The target is a DUF1934 domain-containing protein from Cohnella, possibly a single domain of it: MQEQQGNSSKASVRIMLDSTADGEKLSRTMNGEWYYRNNGIYVKYTEVDEGNSVRTLVSWKDGALKVTRRGDAESEQTFALGSRLPGYYSNGQVRLNLDTETTLLRVVADTLPGMDEASDPQPALPLLLEWHYTLWSAEEPAGTFIVRLYAERCEDEAASEAETNQGGTQS

The site lies mostly on beta strands, where aromatic and aliphatic side chains mix with polar and charged ones. The binder is a nanobody, which starts as: QVQLQESGGGLVQAGGSLRLSCAASGSLSGVLAVTWYRQAPGKQREWVATMAIFGKTGYASSVEGRFTLSRDNAKNTVYLQMNSLKPEDTAVYYCNLSKFPGHYWGQGTQVTVSS

Here is the predicted structure of the unmutated complex.
């Protein structure tokens, strides 16, 4: 069970991630963690597939969205509306410098009622993050993307199964 | 959603050649990398080659100069041309596609190189 205290909050969440790449739609559902701290929203999850894992952190702070991935793939991408920003992708063997040019960036979240008027309302769950971008390598476009991340509070811990090194041995 | 099908494996004599195919059910647009791995019985999966966006390629030292990646965007397919095959190349070969939000794996294709 997670508690919300002071200037920070934390919750277990179910995440629905929809992406469209050049018109092709992909969807994933996973469990993860949601945090609110220092006026930033953070969503963290782990993708595990056939002995590989990638940990993803999505953050929204100061008008920018950042996606950081670590593990068997590494990347950092920053999205700010109307901007083309540098980033990279690496699988440990090959590294690519890739820019993201953001054409839409939207955050929809409930706010906590009754918050002190001395500070901005704290965003809460459920959360929708939506961003649209073009991926660039130098002056060549590599595709257009629409991503929607929806996170809602859930009661179960999902990340514990992602950390198990023998998937068939859980009790 | 994205499905990958490897093909082109089989039995070949040492010194021979095979071409593996990795066909995707969808477009290769927006794909950051297509990577071949192989796994021999009793061994850990090892990296073989990566074709990254815009045709940048990388190869494991054990295959460099013998294996070549190429792609056909109209067929949504990446190829691994394997020349001068050695018994040590015997393995199940898997392709992996890195396309946000995830990584997608094929079922694998067996390559057996007889001496």
């Amino acid at each position: 069970m997670q508690e919300q205290q002071g200037n920070s909050s934390k919750a277990s969440v179910r995440i629905m991630l929809d992406s469209t790449a050049d018109g092709e739609k992909l969807s994933r559902t996973m469990n993860g963690e949601w945090y609110y701290r220092n006026n930033g929203i953070y969503v963290k999850y782990t993708e595990v597939d056939e002995g590989n894992s990638v940990r993803t952190l999505v953050s929204w702070k100061d008008g920018a969205l950042k996606v950081t991935r670590r593990g068997d793939a590494e990347s950092e991408q920053t999205f700010a509306l109307g901007s083309r920003l540098p980033g990279y992708y690496s699988n440990g063997q090959v590294r690519l410098n890739l820019d993201t040019e953001t054409t839409l960036l939207r955050v929809v979240a409930d706010t906590l009622p009754g918050m002190d008027e001395a500070s901005d309302p704290q965003p809460a769950l459920p959360l929708l993050l939506e961003w649209h971008y073009t991926l660039w390598s130098a002056e060549e476009p590599a595709g257009t993307f629409i991503v929607r991340l929806y996170a809602e509070r859930c009661e179960d811990e999902a990340a514990s199964e992602a950390e198990t090194n023998q998937g068939g041995t859980q009790s | 959603q994205v499905q990958l099908q490897e093909s082109g494996g089989g039995l070949v004599q040492a010194g021979g050649s095979l071409r593996l195919s990795c066909a995707a059910s969808g477009s290769l647009s927006g794909v950051l990398a297509v990577t071949w791995y192989r796994q021999a019985p009793g061994k850990q999966r090892e990296w073989v080659a990566t074709m990254a966006i815009f045709g940048k390629t990388g190869y494991a030292s054990s295959v460099e100069g013998r294996f070549t990646l190429s792609r056909d965007n109209a067929k949504n397919t990446v190829y691994l041309q394997m020349n001068s095959l050695k018994p040590e190349d015997t393995a199940v070969y898997y392709c992996n596609l890195s396309k946000f939000p995830g990584h997608y794996w094929g079922q694998g294709t067996q390559v057996t190189v007889s001496s």

Both chains are numbered sequentially, not by an antibody scheme. All structures and outcomes here are computed predictions, and none comes from an experiment.

The first mutant combines G26M, I53Y and G102S, one substitution in each binding loop (CDR). The binder's I53 rests on target A142, while G26 grazes target E24 and G102 grazes target R28, E47 and R69. Predicted binding is weaker than for the starting design. No reliable pose emerges, so contacts cannot explain the loss.

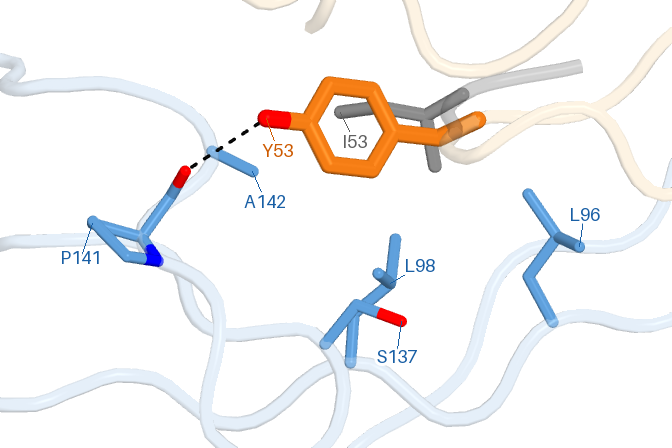
I53Y near target L96, L98 and A142, with the old side chain gray, the new one orange and target residues blue. Only one of the repeated predictions is pictured each time, with dashes for its possible hydrogen bonds; the text counts only contacts that most of the models share.

Next come T35K, F54N and P101W. In the starting binder, T35 hydrogen-bonds to target N91, F54 covers target S137, E140, P141 and A142, and P101 meets target L17 and R28, with a backbone hydrogen bond to target R69. This mutant ranks worse. The model cannot place it confidently, and any of the substitutions could be responsible.

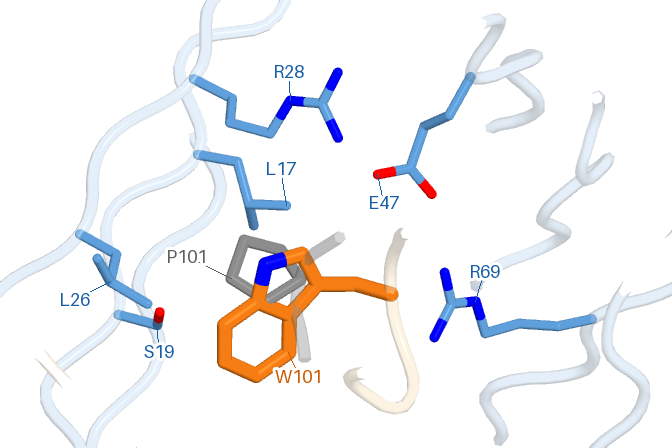
P101W laid onto the earlier design's pose, near target L17, R28 and R69.

A33M lengthens a CDR1 side chain that touches target Y89. Predicted affinity increases greatly, and this mutant becomes the running best. Methionine keeps that contact and reaches target N91, V94 and L96, so its flexible, nonpolar chain probably fills space that alanine leaves empty. Elsewhere, the binder's H103 replaces its S98 in hydrogen-bonding to target Y89.

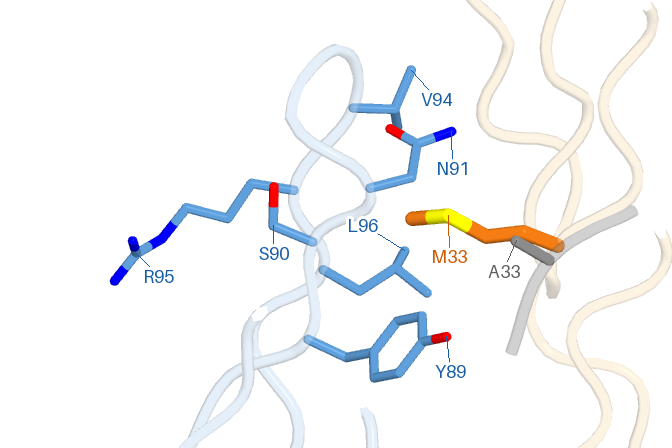
A33M among target Y89, N91, V94 and L96.

K99E reverses the charge of a CDR3 residue that forms a salt bridge with target E24. The modelled interaction gets weaker. The bridge disappears, and glutamate only brushes target A21 and R69. A likely cost is putting a negative charge near the already negative target E24.

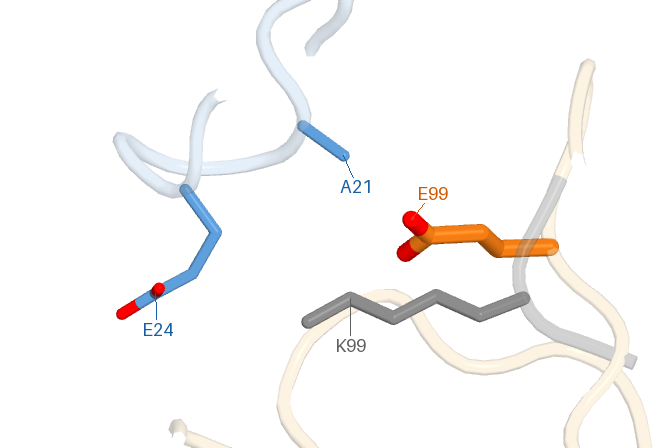
K99E beside target A21 and E24.

K99L, F100P and Y104F change CDR3 together. Beforehand, K99 pairs with target E24, F100 lies against target R69, Q77 and Y89, and Y104 has no steady partner. The combination is predicted to strengthen binding and is carried forward. L99 skims target A21 and Y89, P100 meets target F145 and makes a backbone hydrogen bond to target R69, and F104 settles on target L26. The salt bridge appears dispensable in this setting, perhaps offset by new nonpolar contacts, but no single substitution can take the credit.

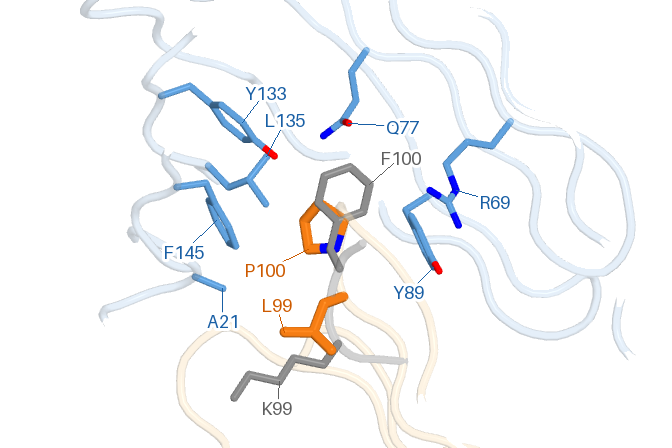
F100P and K99L near target A21, R69, Y89 and F145.

F54V shrinks the CDR2 side chain lying across target S137, E140 and A142. Predicted affinity decreases. Valine reaches only target S137, which suggests that this patch needs the breadth of a ring as well as a nonpolar surface.

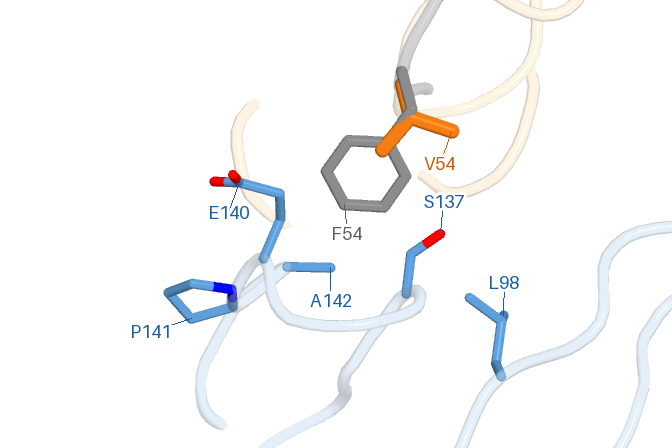
F54V facing target S137, E140 and A142.

L32F introduces a ring in CDR1, where leucine nestles against target Y89, L98 and L135. The mutant ranks far worse than the running best. Phenylalanine touches the same residues, so the contacts do not explain the drop. One possibility is that a rigid, larger ring fits this space less well than leucine.

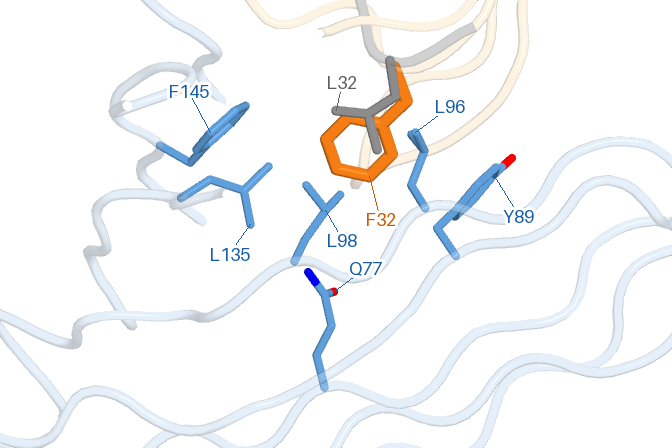
L32F among target Y89, L98 and L135.

L99M replaces a CDR3 leucine in faint contact with target A21 and Y89. Predicted binding is essentially unchanged, and leucine stays. Methionine makes the same glancing contacts, so neither side chain seems to contribute much directly.

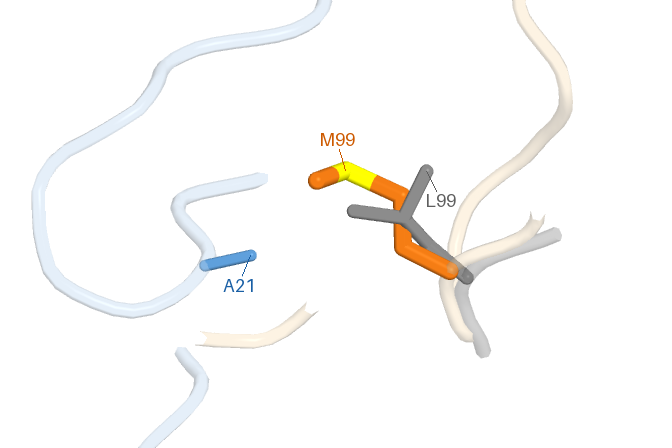
L99M beside target A21.

Another mutant joins S27T, L32S and G102K. The binder's S27 has a backbone hydrogen bond to target E24, L32 contacts target Y89, L98 and L135, and G102 lightly touches target R28 and R69. The modelled interaction gets much weaker, and no dependable pose results. Serine may give up hydrophobic packing, and lysine may be repelled by the arginines, but these effects cannot be separated.

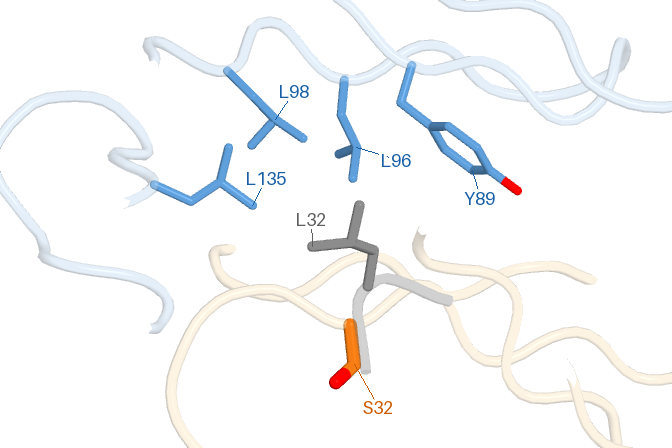
L32S near target Y89, L96, L98 and L135.

L32E, F54H and K56L follow. L32 occupies that same hydrophobic patch, F54 spans target S137, E140 and A142, and K56 in CDR2 leans on target V94 while hydrogen-bonding to the backbone of target R95. Predicted affinity decreases sharply. With the pose uncertain, burying a charge at binder position 32 is only one plausible cause.

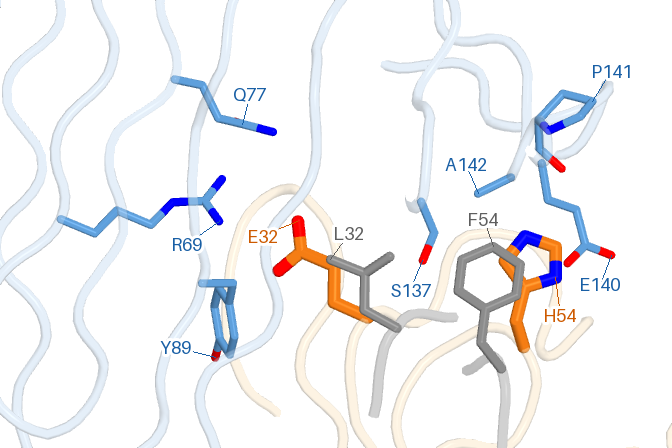
F54H and L32E with target Y89, S137, E140 and A142.

H103Q alters a CDR3 residue loosely touching target D49, V54, R69, A73 and Y89. It ranks about level with the running best and is not kept. Q103 makes a backbone hydrogen bond to target R28, a reminder that a new bond need not bring a net gain.

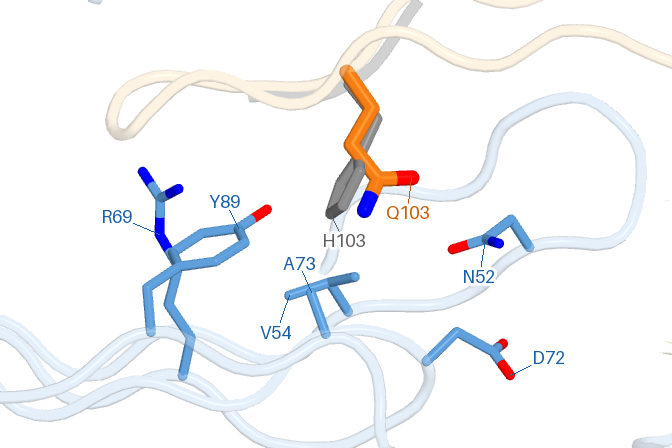
H103Q near target V54, R69, A73 and Y89.

P101D puts an acid in CDR3, where proline now rests on target S19 and has a backbone hydrogen bond to target R69. Predicted binding is stronger, making this the running best. Aspartate hydrogen-bonds to target S19, and the backbone bond now goes to target R28. Its carboxylate probably suits both the serine hydroxyl and the positive charge of the nearby arginines.

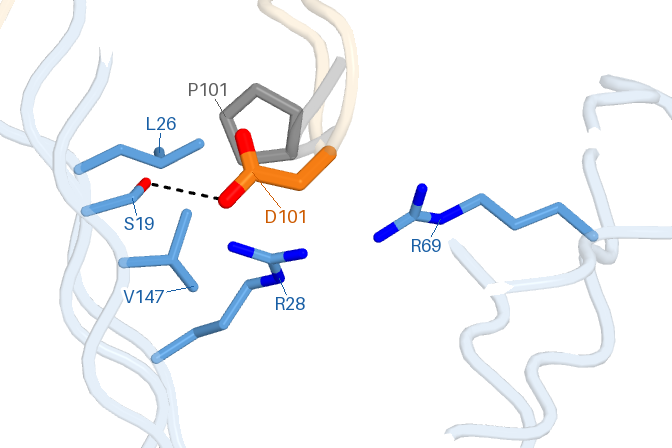
P101D beside target S19, R28 and R69.

S29H enlarges a CDR1 residue that touches and hydrogen-bonds to target D22. Predicted affinity holds roughly steady, so serine remains. Histidine preserves both interactions, suggesting that either hydrogen-bond donor will serve.

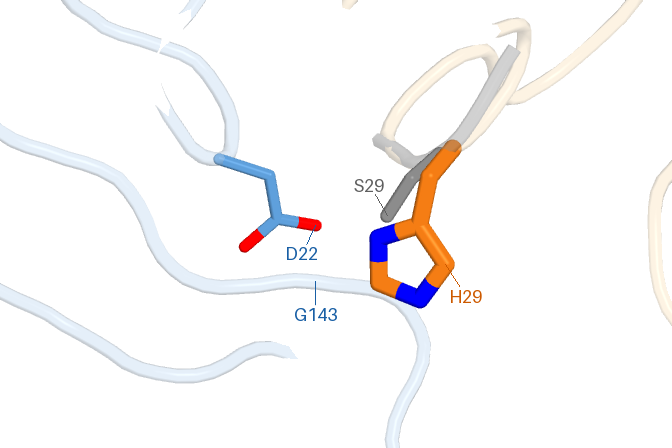
S29H near target D22 and G143.

M33E places a charge where the binder's methionine contacts target Y89, N91, V94 and L96. The substitution is predicted to weaken binding. Glutamate gains a hydrogen bond to target N91 but loses touch with target V94. The bond probably cannot repay the cost of stripping water from a charge in largely nonpolar surroundings.

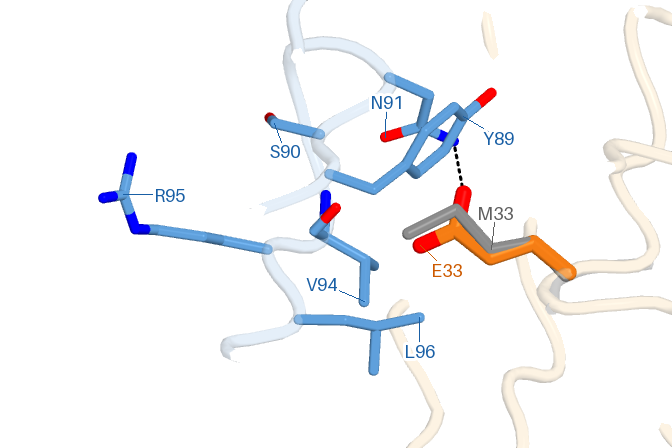
M33E among target Y89, N91, V94 and L96.

T50N exchanges one polar residue for another in CDR2, where threonine hydrogen-bonds to target N91 and sits against target V94. Predicted binding is far weaker. Asparagine keeps the packing but loses the bond, and the binder's K56 lets go of target V94 and R95. Threonine's hydroxyl may be precisely placed, helping to seat the rest of the loop.

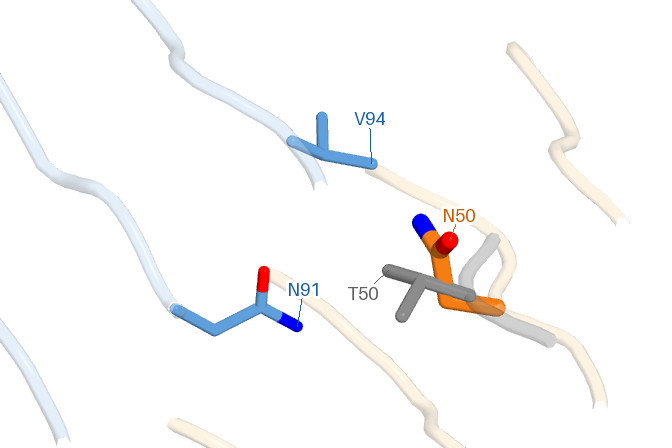
T50N beside target N91 and V94.

The best design overall carries A33M, K99L, F100P, P101D and Y104F. It ranks far better than the start, with a confidently predicted interface. Its sequence is: QVQLQESGGGLVQAGGSLRLSCAASGSLSGVLMVTWYRQAPGKQREWVATMAIFGKTGYASSVEGRFTLSRDNAKNTVYLQMNSLKPEDTAVYYCNLSLPDGHFWGQGTQVTVSS

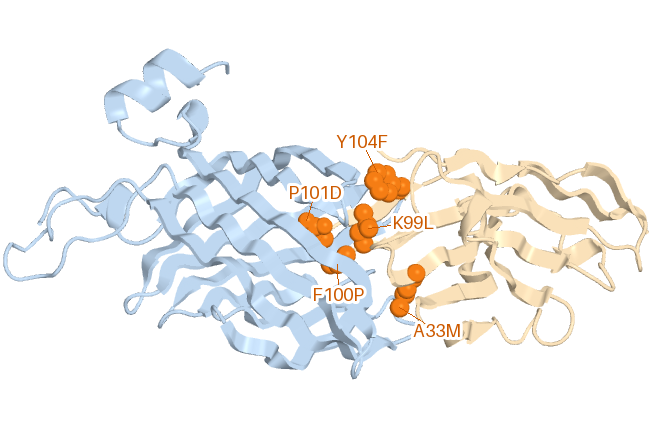
The final complex, with the target pale blue, the binder pale orange and side chains that differ from the start as orange spheres.

Against this target, the predictions favor well-fitted nonpolar side chains over target Y89, V94, L96 and L98: methionine at binder position 33, the clearest single gain, and leucine at 32. They also favor phenylalanine at binder position 54, across target S137, E140 and A142, and threonine at 50, hydrogen-bonded to target N91. In CDR3 they prefer aspartate at 101, facing target S19 and R28, along with the binder's L99, P100 and F104 as a set.

Binder positions 29, 99 and 103 each tolerate an alternative of similar polarity. The changes to avoid, as modelled, are glutamate at 33 or 99, phenylalanine at 32, a side chain as small as valine at 54, and a replacement at 50 that loses the hydrogen bond.